Client: The target is a cupin domain protein from Microbacteriaceae, annotated as an (S)-ureidoglycine aminohydrolase: MSELLPAGTNAAVRATETGIELEAVPTADVVAGDPRQGIAELGTIGDCEAGIWELREGTTTDTEVDELFVVLSGGATIELLDGPGVEAGTVFEVAAGDVMRLVAGTRTKWTVPDHIRKVYLSEQ

The starting binder is a nanobody: EVQLVESGGGLVQAGESLRLSCAASGSISFFRRIGWYRQPPGKQREGVAAILRYEVFIYAESVKGRFAISKANAKNTVYLQMNSLRPEDTAVYYCKVSQRGKEYWGQGTQVTVSS

Here is the predicted structure of the unmutated complex.
């Protein structure tokens, strides 16, 4: 396994076209459908890691980490279920070009009608 | 502070299997990245397999289909199942966990695969 943009290199990748091998989302996290996901690692900057993540059609739940991400393609509906300072039932709809912050400990539900591909930067 | 101790290495013939274990002195359920790395003789340390966020599994191309990483949180243990071993898999194998910019490495376990 290798990082596409290792620390200490001047390099670029086309994140919208990077190949990502997909695998099933863990059963405990699936609400509906048969969603699949994968990650291509980019590298680290300071105490943060960066990657490209793709999630295919379905509905999943997760517990988030501190993260900023930008949507490269597709989209999702993200519902906040619980967490520090969270008003349950708050919904965000994200699509290509949108940037969103996720706060550590937030429980979310992601509904993906087709796919979502994002570049993220999160605390390690 | 977490300490990691690898075990399960040894001398085997090509085609055989080994299972490596990495026992942690504390809970591994909080680590964001759990992985196995190896250092072949005379070469730099390289990544072998990792469990990432969302429990996504990744593998080096050279080990895909042959190696499987797993963990048992209740036992604070990370595993590497190595099947169909080849002489080029000969290396010292290290486990690593990381969180919040801190990395913890084990001391390593030697795997030697003879032809």
């Amino acid at each position: 396994m290798s990082e596409l943009l290792p620390a200490g290199t001047n390099a670029a990748v086309r994140a919208t076209e990077t190949g990502i091998e997909l695998e099933a989302v863990p059963t405990a996290d699936v609400v509906a459908g048969d969603p699949r996901q994968g990650i291509a690692e980019l590298g680290t900057i300071g105490d943060c890691e960066a990657g490209i993540w793709e999630l295919r059609e379905g509905t999943t739940t997760d517990t988030e980490v501190d993260e900023l991400f930008v949507v490269l393609s597709g989209g999702a509906t993200i519902e906040l279920l619980d967490g520090p300072g969270v008003e349950a039932g708050t919904v965000f709809e994200v699509a290509a070009g949108d940037v969103m912050r996720l706060v550590a400990g937030t429980r979310t539900k992601w509904t993906v009608p087709d796919h979502i591909r994002k570049v993220y930067l999160s605390e390690q | 502070e977490v300490q990691l101790v690898e075990s399960g290495g040894g001398l085997v013939q090509a085609g055989e299997s080994l299972r490596l274990s990495c026992a942690a002195s504390g809970s591994i359920s909080f680590f964001r990245r759990i992985g196995w790395y190896r250092q072949p003789p005379g070469k730099q340390r390289e990544g072998v397999a990792a469990i990432l966020r969302y429990e996504v599994f990744i593998y080096a191309e050279s080990v895909k289909g042959r190696f499987a990483i797993s963990k048992a949180n209740a036992k604070n243990t990370v595993y590497l199942q190595m099947n169909s071993l080849r002489p080029e898999d000969t290396a010292v194998y290290y486990c690593k966990v990381s969180q919040r910019g801190k990395e913890y490495w084990g001391q390593g376990t030697q795997v030697t695969v003879s032809s």

Where do they meet?

Consultant: Mostly along the binder's CDR2, which lies over target residues Gln37 to Ile39 and reaches toward Asp62. In CDR1, Arg32 rests against the target's Val65 and C-terminus, while Arg33 pairs with target Glu41. Numbering is sequential along each chain, with no antibody scheme. Every structure and effect on binding described here comes from computation rather than experiment.

Client: The first trial is R53H. What does that arginine touch?

Consultant: Binder Arg53 forms a salt bridge with target Glu67, a hydrogen bond with Ser122 and a contact with Tyr120, though it sits near the positive Lys118. The mutation is predicted to weaken binding, so the starting design remains the current lead. No reliable pose emerges; histidine may be too short to keep those partners.

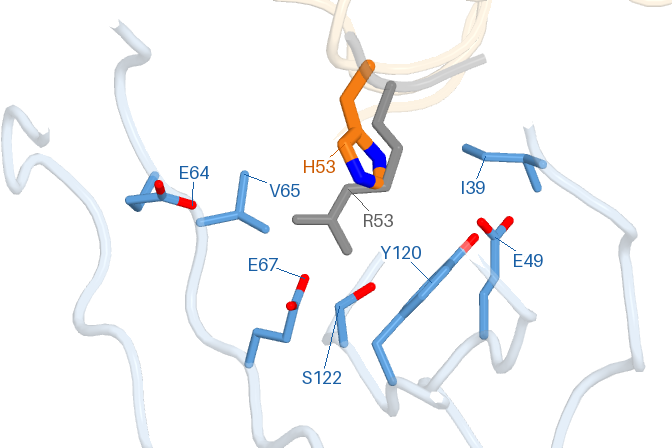
R53H near target Glu67, Tyr120 and Ser122, with the old side chain gray, the new one orange and target residues blue. Here and below, any dashes link polar atoms that lie close in one sampled model; the description keeps to bonds found in a majority of the models.

Client: What about V56Y?

Consultant: Binder Val56 lies against target Gln37, Gly38 and Ile39. Predicted binding is essentially unchanged, and valine stays. Tyrosine adds contacts with target Glu21 and Glu23, but packing on Met1 and Glu41 is lost elsewhere, possibly cancelling the gain.

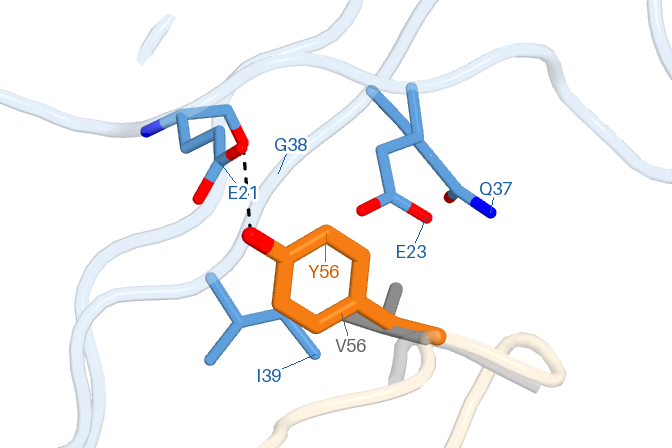
V56Y beside target Glu21, Glu23 and Gln37 to Ile39.

Client: And L52H/Y54E?

Consultant: Binder Leu52 touches target Ile39 and Glu41. Binder Tyr54 covers target Ile39, Trp53 and Asp62, and hydrogen-bonds to Gln37 and Lys118. The pair comes out far behind in the prediction and cannot be placed with confidence. Losing hydrophobic packing and adding an acid near Asp62 could both contribute.

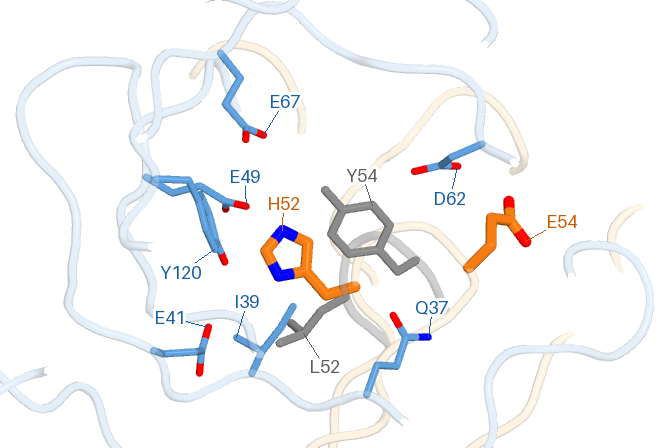
L52H/Y54E laid onto the earlier pose, near target Ile39, Glu41 and Asp62.

Client: How does R53H/Y54G/E55G/F57R fare?

Consultant: Binder Arg53 and Tyr54 make the contacts just described, Glu55 grazes target Glu23 and Pro26, and the binder's Phe57 backbone bonds to Glu23. The modelled interface improves, making this the current lead.

His53 now bonds to target Asp62 and the Thr63 backbone, and touches Val65. Gly54 keeps the backbone bond to target Gln37. Binder Arg57 and Arg33 gain salt bridges to target Glu23 and Glu49, respectively. Since R53H alone is unfavorable, context matters: perhaps the glycines let the loop settle differently, but no single mutation can take the credit.

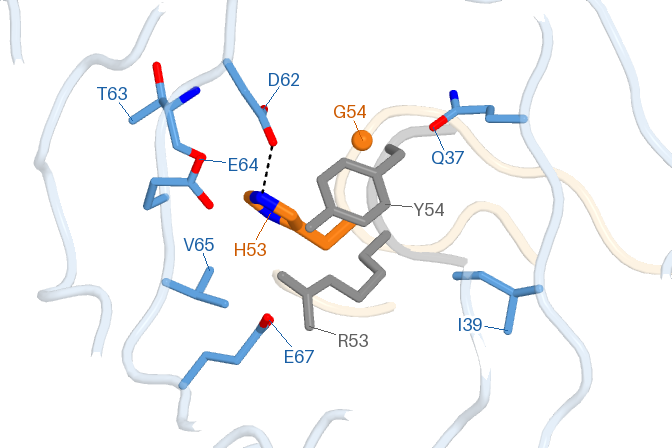
R53H and Y54G near target Gln37, Asp62, Thr63 and Val65.

Client: From there, what does G54K/R57T do?

Consultant: Binder Gly54 offers only its backbone bond, while Arg57 holds target Glu23 through both backbone and charge. The prediction is about level, so neither mutation is kept. Lys54 gains salt bridges to target Asp62 and Glu64 but approaches Lys118, and Thr57 replaces a salt bridge with a hydrogen bond. These changes may offset each other.

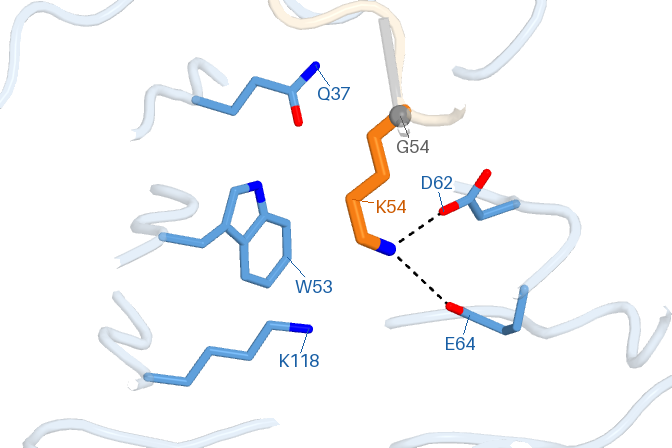
G54K among target Trp53, Asp62, Glu64 and Lys118.

Client: And V56M/R57K?

Consultant: Binder Val56 covers target Gln37 to Ile39, next to Arg57's hold on target Glu23. This variant is much less likely to bind, by the model. Methionine reaches additional target residues, Glu23 and Trp53, but lysine loses both links to Glu23. Keeping the positive charge is apparently not enough, and the larger neighbor may displace the backbone.

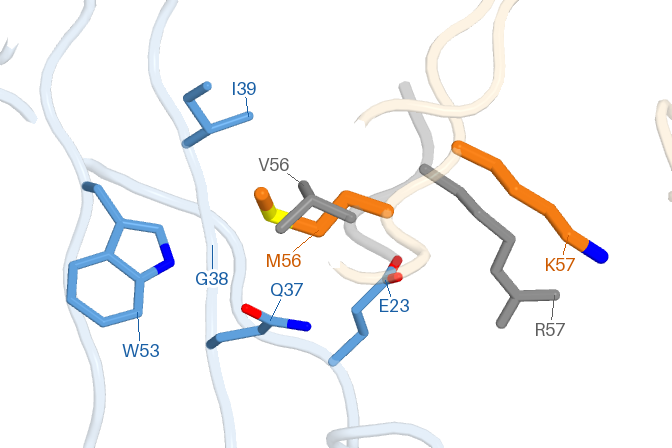
V56M/R57K by target Glu23, Ile39 and Trp53.

Client: What happens with L52I?

Consultant: In the current lead, binder Leu52 rests on target Ile39. The swap is computed to be unfavorable. Isoleucine adds target Glu41, but binder His53 leaves Asp62, Thr63 and Val65 for Ile39 and Tyr120. Branching closer to the backbone may shift the loop.

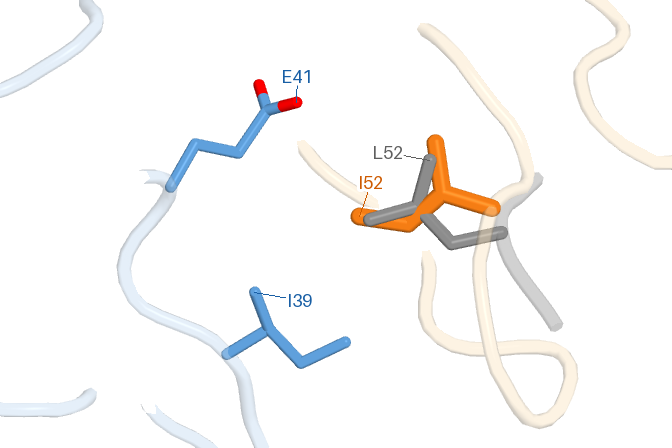
L52I against target Ile39 and Glu41.

Client: What about R32N/G54K?

Consultant: Binder Arg32 touches target Val65 and Gln124 and bonds to the Glu123 backbone; Gly54 has its bond to target Gln37. The pair is predicted to strengthen binding and becomes the current lead.

Asn32 preserves the arginine's contacts. Lys54 lies against target Trp53 and bridges to Asp62 and Glu64, although binder His53 loses its Thr63 bond. Lysine plausibly suits this acidic patch, but it gives no net gain alongside R57T, so the accompanying mutation seems to matter.

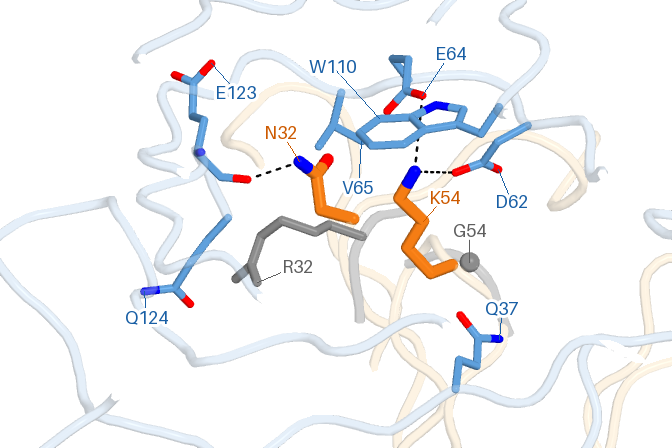
R32N/G54K with target Asp62, Glu64, Val65, Glu123 and Gln124.

Client: How about R33N/K54R?

Consultant: Each old residue pairs with two target acids: Arg33 with Glu41 and Glu49, Lys54 with Asp62 and Glu64. The modelled interface deteriorates sharply. Arg54 keeps its bridges and adds target Trp110, whereas Asn33 hardly reaches either glutamate. That loss is the likelier cause, though it is not isolated.

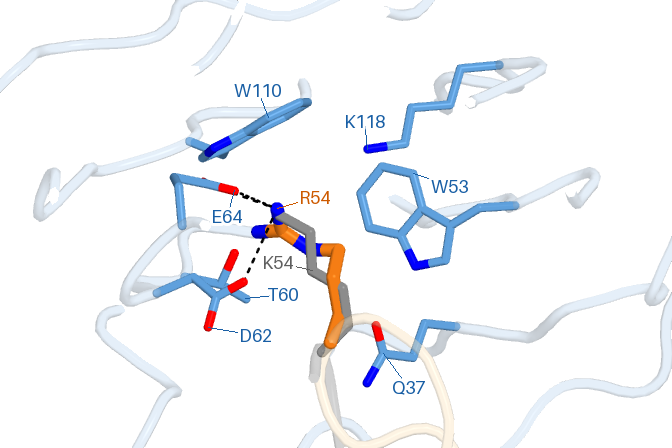
K54R among target Trp53, Asp62, Glu64 and Trp110.

Client: What does G55N do?

Consultant: Binder Gly55 only skims target Glu23, Pro26 and Gln37. Asparagine comes out behind in the prediction, despite a new hydrogen bond to target Asp29. The contacts do not explain the result.

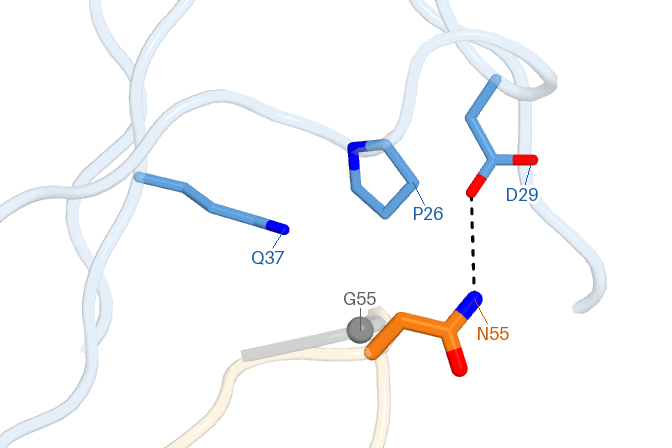
G55N near target Pro26, Asp29 and Gln37.

Client: And G55P?

Consultant: Replacing the same lightly engaged glycine leaves predicted binding about where it is, so glycine stays. Proline meets target Pro26 and makes a backbone bond to Gln37, while binder Lys54 loses its own. Tolerance of a rigid proline suggests that flexibility is not essential here.

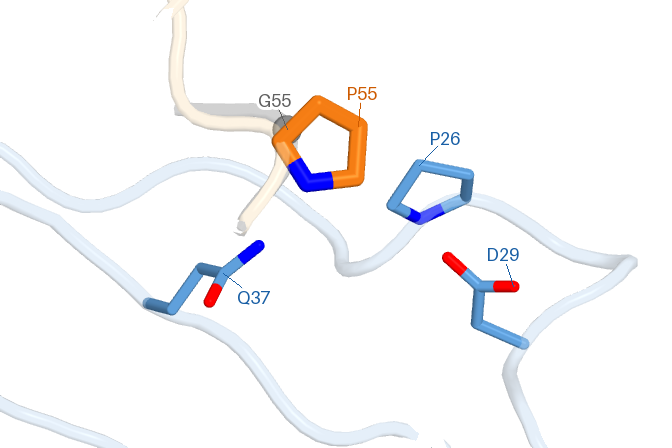
G55P near target Pro26, Asp29 and Gln37.

Client: What comes of F31L/R33N/I58L/R100Y?

Consultant: Binder Phe31 brushes target Val65, and Arg100 brushes the target's C-terminus. Arg33 has its two salt bridges, and Ile58 touches target Met1 and Glu41. The combination is computed to be strongly unfavorable. Leu31 has no stable contact, Leu58 retains Glu41, and Tyr100 makes a backbone bond with target Gln124. Asn33 again gives up both bridges, the likeliest explanation among the four changes.

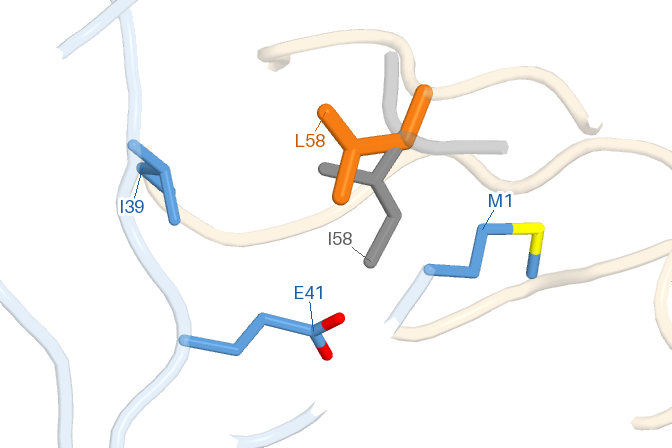
I58L with target Met1, Ile39 and Glu41.

Client: And V56T/R57W/G101D/K102T?

Consultant: Binder Val56 covers target Gln37 to Ile39, and Arg57 now holds target Glu23 by its backbone alone. In CDR3, Gly101 shares a backbone bond with target Gln124, which Lys102 scarcely reaches. These mutations are predicted to weaken binding greatly. Without a dependable pose the cause is uncertain, though removing two positive charges and adding an acid may suit this acidic surface poorly.

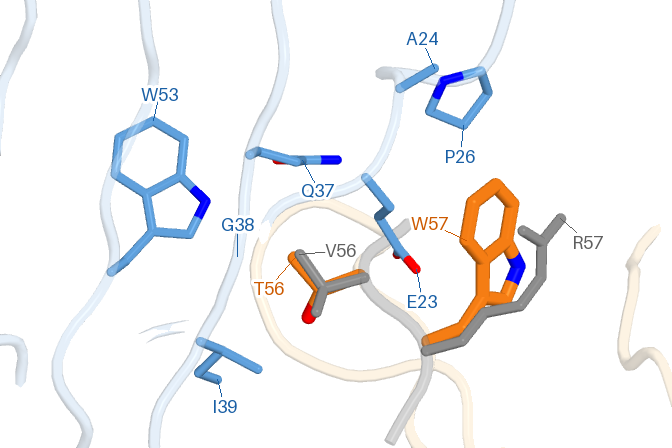
V56T and R57W near target Glu23, Pro26 and Gln37 to Ile39.

Client: What about N32D?

Consultant: Binder Asn32 contacts target Val65 and Gln124 and bonds to the Glu123 backbone. With aspartate, the design is less likely to bind, by the model. Only the Gln124 contact survives. Arginine and asparagine side chains can donate a hydrogen bond, whereas aspartate cannot and may also be repelled by Glu123.

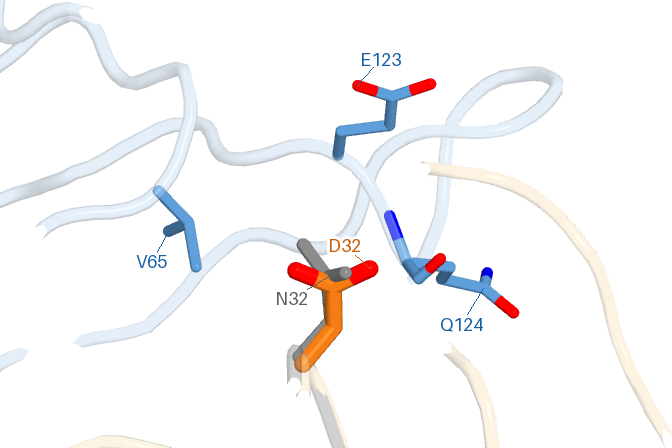
N32D beside target Val65, Glu123 and Gln124.

Client: How does R33H/K54R compare?

Consultant: It replaces the binder's two doubly salt-bridged residues, Arg33 and Lys54, and comes out far behind in the prediction. Arg54 again keeps its bridges, while His33 manages only a hydrogen bond to target Glu49. This suggests that position 33 needs length and charge, although K54R is never assessed alone.

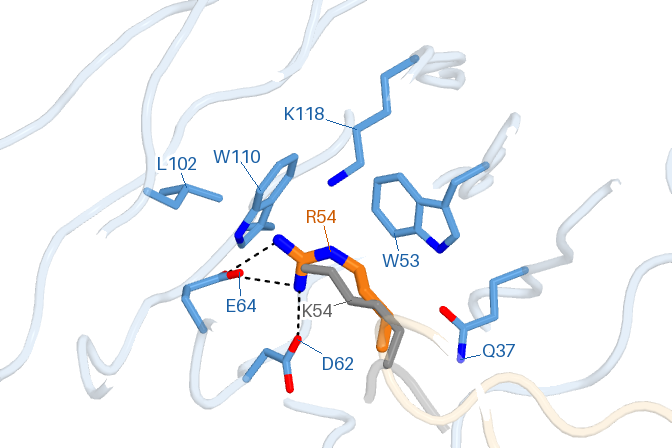
K54R surrounded by target Trp53, Asp62, Glu64 and Trp110.

Client: And G55H/K102N?

Consultant: Both binder residues are peripheral, Gly55 near target Pro26 and Lys102 near target Gln124. The modelled interface deteriorates. His55 bonds to target Asp62, binder His53 shifts away from target Val65, and Asn102 finds no steady partner. Loop rearrangement or the lost charge could be responsible.

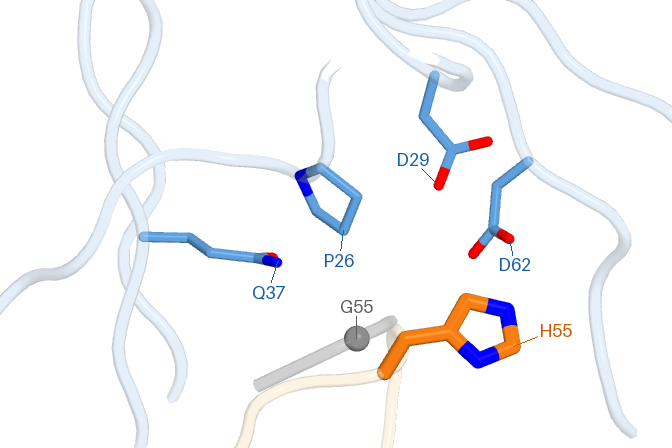
G55H near target Pro26, Gln37 and Asp62.

Client: What does V56L/R57I give?

Consultant: Binder Val56 sits on target Gln37 to Ile39, and Arg57's backbone bonds to target Glu23. The pair is computed to be unfavorable. Leucine adds contact with Glu23, but Ile57 loses the backbone bond. As with V56M/R57K, extra packing seems unable to replace it.

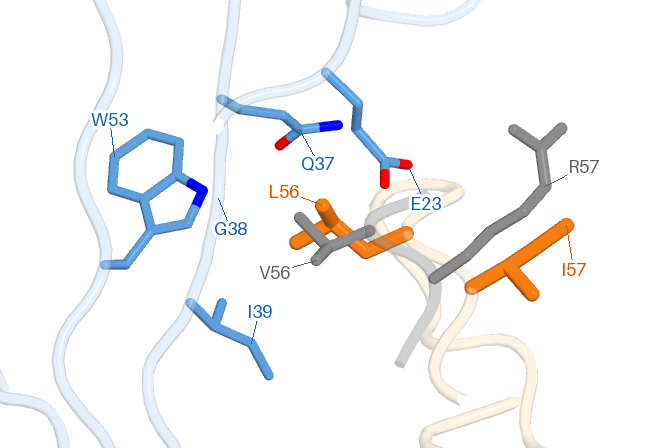
V56L/R57I by target Glu23 and Gln37 to Ile39.

Client: What about I58L alone?

Consultant: Binder Ile58 rests against target Met1 and Glu41. Leucine comes out ahead in the prediction and becomes the current lead. It keeps Glu41 and exchanges Met1 for Ile39, perhaps a firmer surface because it lies in a strand rather than at the chain's end. The earlier four-mutation trial containing I58L gives no sign of this benefit.

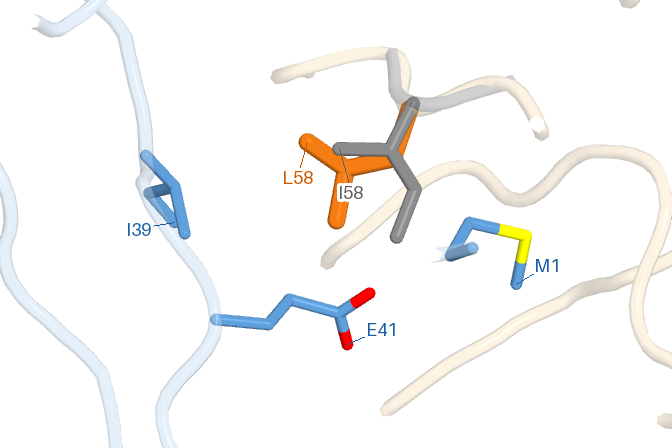
I58L alongside target Met1, Ile39 and Glu41.

Client: Which design is best overall?

Consultant: That one, carrying R32N/R53H/Y54K/E55G/F57R/I58L relative to the start: EVQLVESGGGLVQAGESLRLSCAASGSISFFNRIGWYRQPPGKQREGVAAILHKGVRLYAESVKGRFAISKANAKNTVYLQMNSLRPEDTAVYYCKVSQRGKEYWGQGTQVTVSS

It is far more likely to bind than the starting design, by the model, and its interface is predicted with confidence.

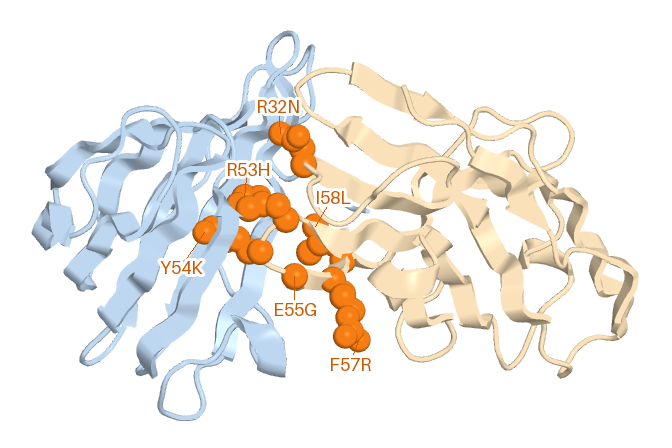
The final complex, with the target pale blue, the binder pale orange and side chains that differ from the start as orange spheres.

Client: So what does this target want from a binder?

Consultant: The predictions favor well-placed positive charges around a small hydrophobic patch. Binder Arg33 pairs with target Glu41 and Glu49, binder Lys54 with target Asp62 and Glu64, and framework Lys64 with target Glu21. The binder's Leu52, Val56 and Leu58 gather on target Ile39, with leucine preferred over isoleucine at both 52 and 58.

Hydrogen bonds complete the fit. Binder Asn32 reaches the target's Glu123 backbone, and His53, in its remodelled loop, reaches target Asp62, while binder Phe30 covers the neighboring Thr63 and Val65. The backbones of binder positions 54, 57 and 101 hold target Gln37, Glu23 and Gln124.

The predictions disfavor variants that give up Arg33, put an acid at 32, or enlarge 56 while losing the backbone bond at 57. At 55, glycine or proline does better than asparagine. Added contacts alone are a poor guide: the favored designs gain them while keeping the Arg33 pairing and the CDR2 backbone bonds.